# A helical minibinder against the loops of flavodoxin

The starting design was an 80-residue minibinder that laid its first and third helices against the surface loops of flavodoxin, a small electron-transfer protein.

Target sequence: MSKVAVVFWSASGNTAAMATAIGDAAASNGAEVEYLAPADFSSAKVGDYDAIAFGCPAMGAEVLEEVEFEPMFTEVEGSLKGKKIGLFGSYGWGDGQWMRDWQERAIASGANLVMDGVMANYTPDETALGECASLGAALAQ

Starting binder sequence: NHLLAELARKAKLLSLIVKRFPILAKRYEEEKAAGRVDPDIEKSFLDIEKNVNKAIAGGQSVEFLTDTLKSIFLLFDIFQ

This is the structural model for those sequences.
Amino acid sequence: MSKVAVVFWSASGNTAAMATAIGDAAASNGAEVEYLAPADFSSAKVGDYDAIAFGCPAMGAEVLEEVEFEPMFTEVEGSLKGKKIGLFGSYGWGDGQWMRDWQERAIASGANLVMDGVMANYTPDETALGECASLGAALAQ
Amino acid sequence: NHLLAELARKAKLLSLIVKRFPILAKRYEEEKAAGRVDPDIEKSFLDIEKNVNKAIAGGQSVEFLTDTLKSIFLLFDIFQ
């Protein structure tokens, strides 16, 4: 049984809805799923999971959330070599630049990014939730 | 030295507040013009603005600066 962490930050609920869709799909594919806030995740925990989904909405200037999420990701990214991961998040204003930049960081860290980061514009629509399910299924493998 | 580490933390937090608040303020005006700002959102923004002004004036704790930056990001996500 694979163990999948879904580590995310959300205030509006849009990224949280994506996290639920990812976790549900992973569980449907036989994974044990744990949801964690950024404060509860660290490099010491990376080895506890077979795969990790990281979720953060686009924040202003096309950045990750900078109080909780960015410090966590900066601290863990040096421990992600070979780790199966996925990225997800919602955006409203903008064109997905935060996700493109974030994917480059993840690839540079040596992580095994299982697919392109999953994006939703505002409230996730059926297409975005379907991509979340695909991500969850891939992380459960 | 823990005093130097605290000053560096405050400087980092203040730098982020100064960079992010103008972007939030512009977004707030756009949301207000679109009719999507209720009294609770308006109060939240005005409180953030007041706290940003205090942060710029100096003399605030790490906790105050952290909370101010948190409130900026919470409202960003509400606006998306």
């Amino acid at each position: 049984m694979s163990k999948v962490a879904v580590v995310f930050w959300s205030a509006s609920g849009n990224t949280a809805a994506m996290a639920t869709a990812i976790g549900d799909a992973a569980a449907s594919n036989g994974a044990e799923v744990e949801y964690l806030a950024p404060a509860d995740f660290s490099s010491a925990k990376v080895g506890d999971y077979d795969a990790i989904a990281f979720g953060c909405p686009a924040m202003g200037a096309e950045v990750l959330e900078e109080v909780e999420f960015e410090p966590m990701f900066t601290e863990v990214e040096g421990s992600l070599k070979g780790k199966k991961i996925g990225l997800f998040g919602s955006y409203g204003w903008g064109d997905g630049q935060w996700m493109r930049d974030w994917q480059e960081r993840a690839i540079a860290s040596g992580a095994n990014l299982v697919m392109d980061g999953v994006m939703a514009n505002y409230t996730p629509d059926e297409t975005a939730l379907g991509e979340c399910a695909s991500l969850g299924a891939a992380l459960a493998q | 030295n823990h005093l130097l580490a605290e000053l560096a933390r405050k400087a980092k937090l203040l730098s982020l507040i100064v960079k992010r608040f103008p972007i939030l303020a512009k977004r707030y005006e756009e949301e207000k013009a679109a009719g999507r700002v209720d009294p609770d959102i308006e109060k939240s923004f005005l409180d953030i603005e007041k706290n940003v002004n205090k942060a710029i004036a100096g003399g605030q704790s790490v906790e105050f600066l952290t909370d101010t930056l948190k409130s900026i990001f919470l409202l960003f996500d509400i606006f998306q």

Every structure and outcome described here was predicted, and none rests on a binding measurement.

On the binder's first helix, Leu16 rested against the target's Glu66, while Arg20 formed a salt bridge with that glutamate and touched Val63. Further along, the binder's Ile23 and Arg27 met the target's Gly60 and Trp93, respectively.

On the third helix, Leu69 and Lys70 leaned on the target's Val67, and Phe73 lay across the target's Met59, Glu65 and Glu66. The binder's Leu74, Phe76 and Ile78 met the target's Trp9, Gly60 and Ser12, in that order. Asp77 hydrogen-bonded to the target loop holding Ala11 and Ser12, and the chain ended at Gln80, beside the target's Ser90. Each design that followed made one mutation in the best design so far.

## The chain end and the contacts around Glu66 and Val67

Gln80His, at the binder's C-terminus, was computed to be strongly unfavorable. The glutamine had hydrogen-bonded to the target's Ser12 and Ser90, touched Tyr122 and shared a backbone hydrogen bond with Trp93. With histidine, the binder could not be placed reliably on the target. A rigid ring may have fitted poorly where a flexible amide had reached between loops.

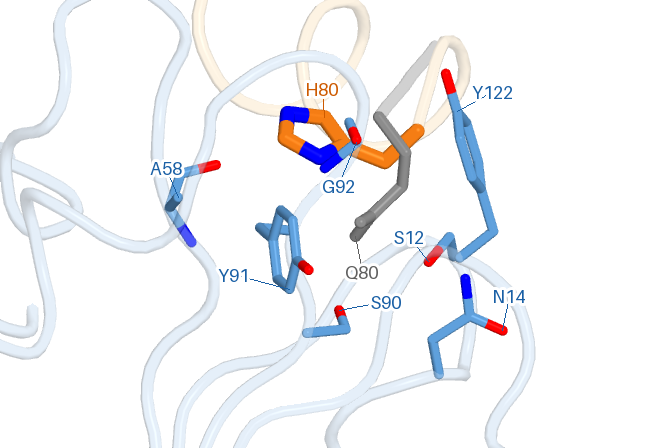
Gln80His near the target's Ser12, Ser90 and Tyr122, with the old side chain in gray, the new one in orange and target residues in blue. The close-ups each come from a single predicted structure, whose polar contacts are dashed; the text goes by what most predictions agree on, which may be fewer bonds.

On the third helix, Lys70Trp came out as highly unfavorable in the computation. Lysine had lain against the target's Val67, but the tryptophan design had no dependable binding position. That valine sits among glutamates, which probably suit a slender, positive side chain better than a broad, neutral one. The starting design stayed in place.

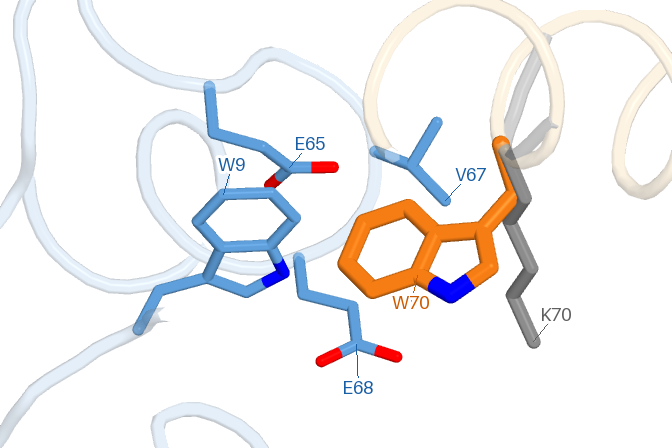
Lys70Trp laid onto the earlier design's pose, with the target's Trp9, Glu65, Val67 and Glu68.

Arg20His, on the first helix, was computed to be strongly favorable and gave the new best design so far. Histidine traded arginine's salt bridge with the target's Glu66 for a hydrogen bond and let go of Val63. The binder's Lys19 took over the charge pairing with Glu66, so the glutamate now had both kinds of partner, which may explain the gain. Elsewhere, the binder's Arg27 gained a hydrogen bond to the target's Tyr122 and Phe73 reached the target's Val67, while Gln80 lost its contacts with the target's Ser90 and Tyr122.

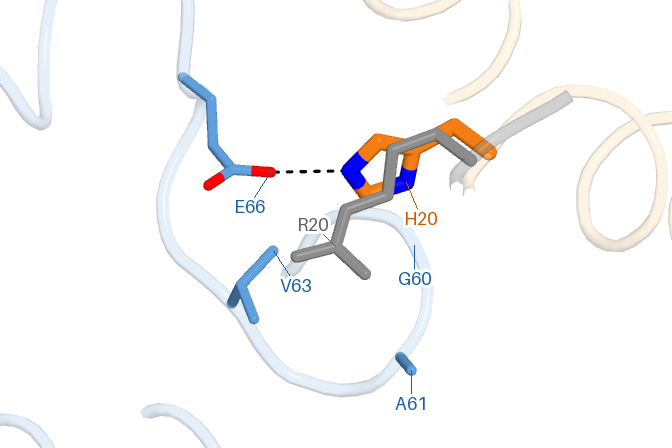
Arg20His beside the target's Val63 and Glu66.

## The third helix and the loop after Trp9

With His20 carried forward, Phe73Tyr was computed to be unfavorable by a wide margin. The phenylalanine had nestled among the target's Trp9, Met59, Glu65, Glu66 and Val67, and no trustworthy complex emerged with tyrosine. The only addition was a hydroxyl, which suggests that this enclosed spot lacked either room or a partner for it.

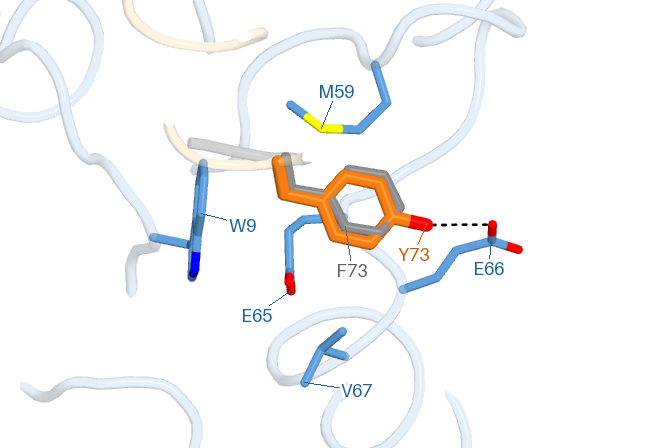
Phe73Tyr among the target's Trp9, Met59, Glu65, Glu66 and Val67.

One helical turn along, Asp77Ser had a strongly unfavorable computed effect. Aspartate had hydrogen-bonded to the backbone of the target's Ala11 and Ser12 and to the Ser12 side chain. Serine kept only the contact with Trp9, which the binder's Leu74 no longer reached, although Phe76 picked up the target's Trp93. Backbone NH groups in a loop make a good cradle for a negative charge, and a short, neutral serine was probably unable to fill it.

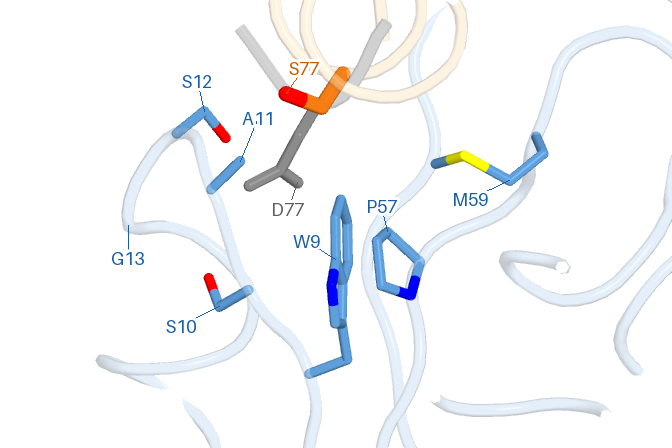
Asp77Ser facing the target's Trp9, Ala11 and Ser12.

For the neighboring mutation, Ile78Tyr, the computed effect was neutral, and isoleucine was retained. Both side chains only grazed the target's Ser12. This position at the rim apparently had room for a ring but offered it nothing new to hold.

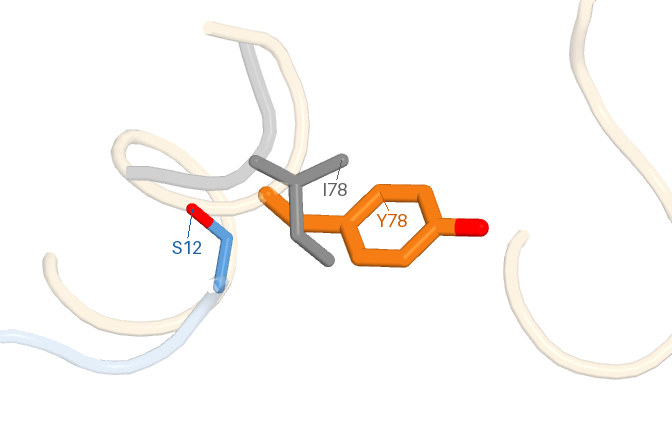
Ile78Tyr next to the target's Ser12.

## The face toward Trp93, Gly60 and Glu66

Arg27Glu reversed a charge on the first helix and was computed to be neither favorable nor unfavorable. Glutamate still lay against the target's Trp93 but lacked arginine's hydrogen bond to Tyr122. Other shifts may have balanced out. Among them, the binder's Glu31 and Gln80 gained hydrogen bonds to the target's Trp93 and Ser90, while Lys70 lost a salt bridge with the target's Glu68.

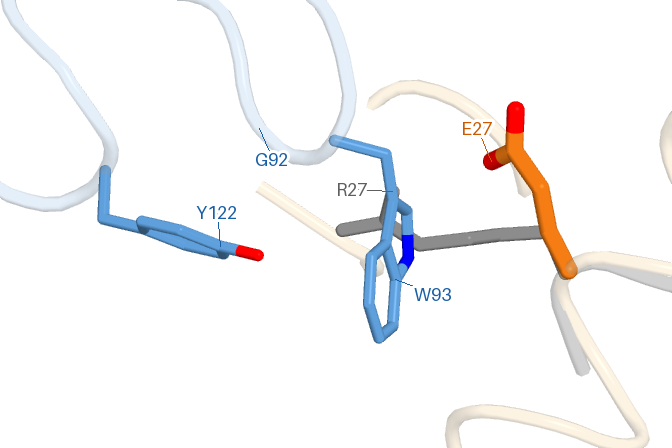
Arg27Glu with the target's Gly92, Trp93 and Tyr122.

At the same position, Arg27Met made no appreciable computed difference. Methionine also kept the contact with the target's Trp93 and gave up the bond to Tyr122. Since positive, negative and neutral side chains fared alike, any contribution here probably came from carbon atoms lying against the tryptophan. Arg27 stayed.

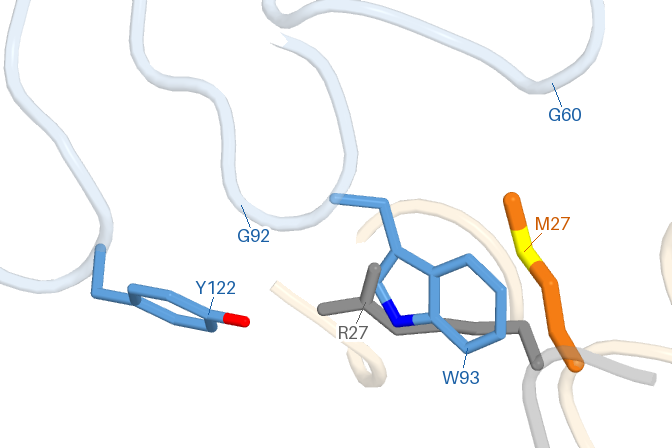
Arg27Met with the target's Gly60, Trp93 and Tyr122.

His20Ser was computed to be very unfavorable. Histidine had hydrogen-bonded to the target's Glu66, whereas the serine design found no convincing placement. Serine can donate a hydrogen bond too, but it was likely too short to span the gap from the helix to the glutamate.

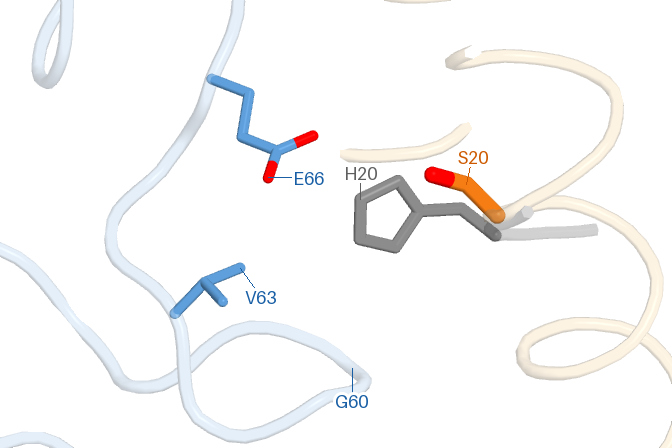
His20Ser near the target's Gly60, Val63 and Glu66.

On the third helix, Phe76His was computed to be favorable, and it joined His20 in the best design so far. Phenylalanine had rested on the target's Met59 and Gly60. Histidine kept both contacts and added Trp93, while the binder's Asp77 and Gln80 came up against the target's Pro57 and Tyr122. A smaller, polar ring may have been a better match for the exposed backbone around a glycine.

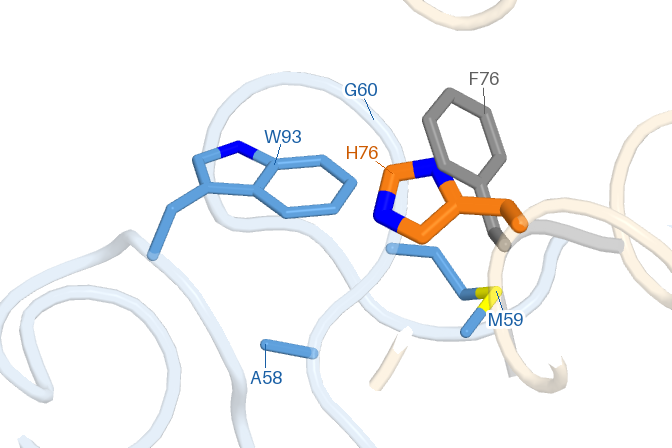
Phe76His against the target's Met59, Gly60 and Trp93.

The design with Leu16Phe, on the first helix, was strongly unfavorable in the computation. Leucine and phenylalanine both touched the target's Glu66, so the contacts did not explain the drop. One possibility is that the bulkier ring sat awkwardly beside the carboxylate.

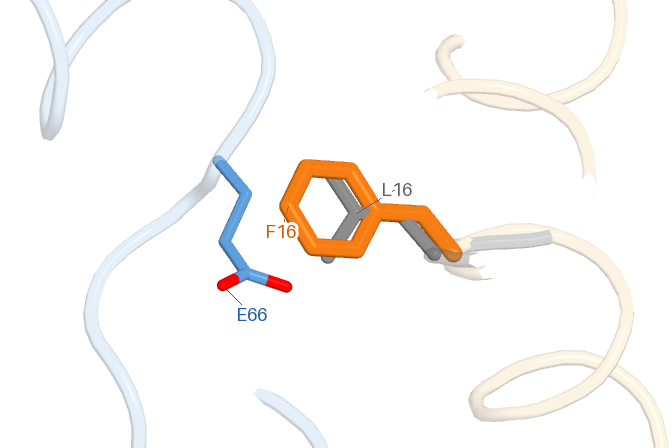
Leu16Phe beside the target's Glu66.

## The rim and center of the third helix

Ile78Val removed a single carbon and was computed to be unfavorable. Isoleucine had brushed the target's Ala11 and Ser12, while valine brushed only Ser12. The binder's Asp77 and Gln80 gained backbone hydrogen bonds to the target's Ser12 and Ser90, but Gln80 lost touch with Tyr122. Even a light contact may have influenced how the end of the helix settled.

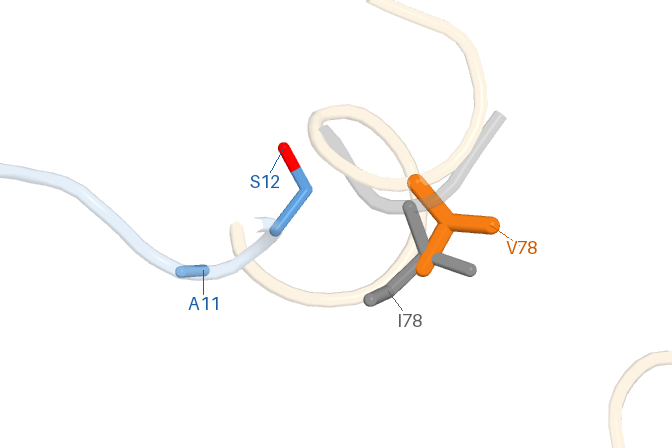
Ile78Val by the target's Ala11 and Ser12.

Phe73Asp produced a large unfavorable change in the prediction. The ring had spanned the target's Trp9, Met59 and the stretch from Glu65 to Val67, and without it the binder's position became uncertain. Aspartate removed a broad nonpolar surface and brought a negative charge toward glutamates, both plausible reasons for the loss.

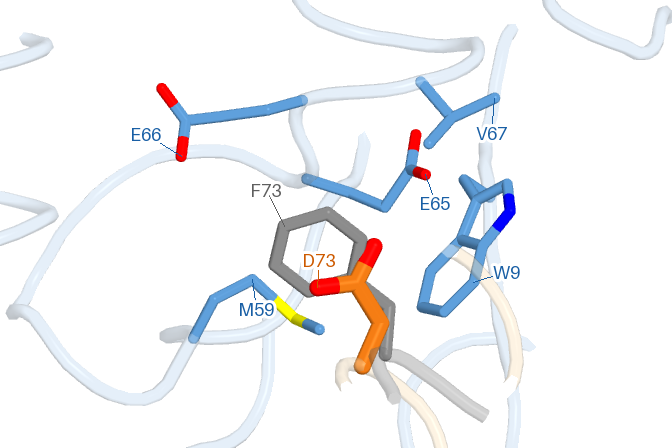
Phe73Asp among the target's Trp9, Met59, Glu65, Glu66 and Val67.

Asp77Leu was computed to be highly unfavorable. Aspartate had bonded to the target's Ala11 and Ser12 while touching Trp9, Pro57 and Met59, but leucine yielded no reliable complex. Leucine branches much as aspartate does, yet its side chain cannot accept hydrogen bonds. Together with the serine result, this pointed to a need for the carboxylate itself.

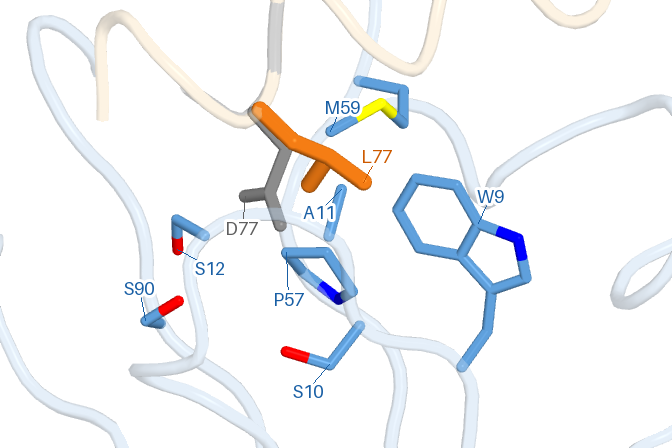
Asp77Leu laid onto the earlier design's pose, with the target's Trp9, Ala11, Ser12, Pro57 and Met59.

## The acidic loop at Glu66 and Glu68

On the first helix, His20Asn had an unfavorable computed effect. Asparagine preserved the hydrogen bond to the target's Glu66, so that bond alone could not account for the preference for histidine. Keeping it may have made the loss milder than with serine, while histidine's ring perhaps offered a better distance or angle.

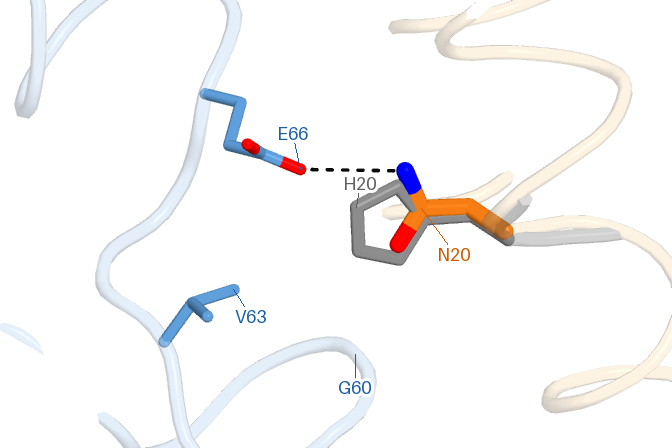
His20Asn near the target's Gly60, Val63 and Glu66.

Lys70Arg, on the third helix, was computed to be favorable and was carried forward in the best design so far. Like lysine, arginine lay on the target's Val67 and formed a salt bridge with Glu68, leaving no new contact to explain the gain. Its flat guanidinium group may simply have paired better with the carboxylate.

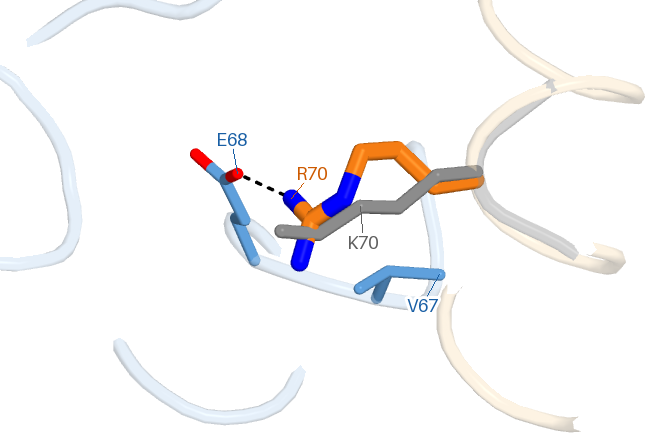
Lys70Arg with the target's Val67 and Glu68.

## The edges near Ser12 and Trp93

Ile78Thr was unfavorable in the computation. Threonine kept a faint contact with the target's Ser12 but, like valine, no longer reached Ala11. Both smaller residues had lost ground, whereas tyrosine had been tolerated in an earlier design, so size seemed to matter more than polarity here.

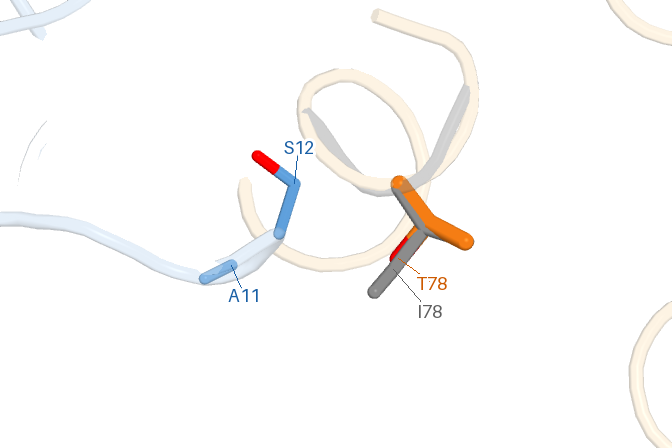
Ile78Thr by the target's Ala11 and Ser12.

Glu31Lys, a charge reversal on the first helix, was computed to be neutral and was not kept. Neither residue made lasting contact with the target, which probably left the charge little to act on. The binder's Gln80 gained a contact with the target's Trp93, without evident benefit.

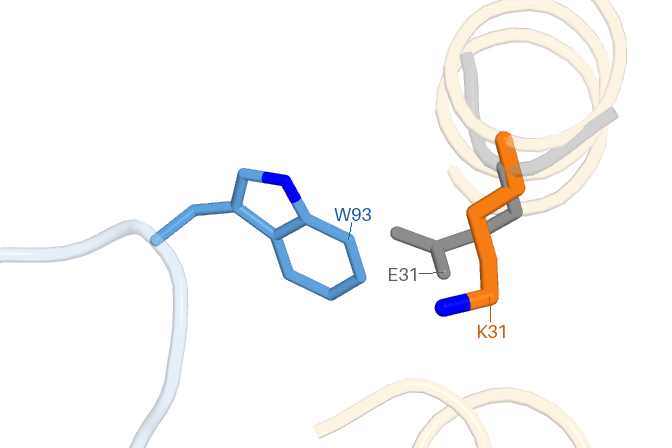
Glu31Lys and the target's Trp93.

At the C-terminus, Gln80Val was computed to be unfavorable. Glutamine's side chain had been hydrogen-bonding to the backbone of the target's Ala58 and Gly92, which valine's could not do. Valine still touched Tyr91 and Gly92, and its own backbone kept a bond to the target's Asn14 and added one to Ser90. Elsewhere, the binder's His76 gained contact with the target's Gly60, while Ile23 and Asp77 parted from the target's Ala61 and Pro57. The missing amide was the likeliest cost.

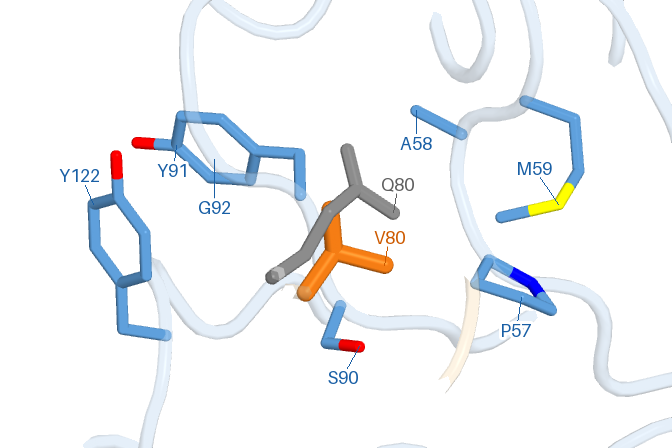
Gln80Val among the target's Ala58, Ser90, Tyr91 and Gly92.

## The whole interface

The best design overall combined Arg20His, Lys70Arg and Phe76His. It was computed to be strongly favorable relative to the start, with a confidently predicted interface in which His76 also hydrogen-bonded to the backbone of the target's Gly60.

Final binder sequence: NHLLAELARKAKLLSLIVKHFPILAKRYEEEKAAGRVDPDIEKSFLDIEKNVNKAIAGGQSVEFLTDTLRSIFLLHDIFQ

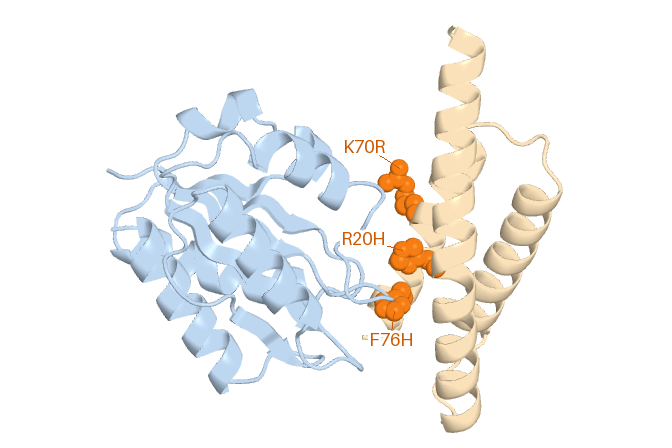
The final complex, with flavodoxin in pale blue, the binder in pale orange and the side chains that differ from the start as orange spheres.

Against this face of flavodoxin, the predictions favored a third helix anchored by phenylalanine at position 73, beside the target's Trp9 and Met59, and aspartate at 77, bonded to the target's Ala11 and Ser12. The acidic loop was best served by histidine at binder position 20 and leucine at 16, both facing Glu66, and by arginine at 70, facing Glu68. Exposed target backbone suited polar partners, namely histidine at 76 and glutamine at 80.

Binder positions 27 and 31 tolerated changes of charge, and 78 accepted isoleucine or the larger tyrosine. The predictions argued against shrinking 20 or 78, placing large aromatic rings at 16 or 70, adding a hydroxyl or negative charge at 73, and giving up the carboxylate at 77 or the amide at 80.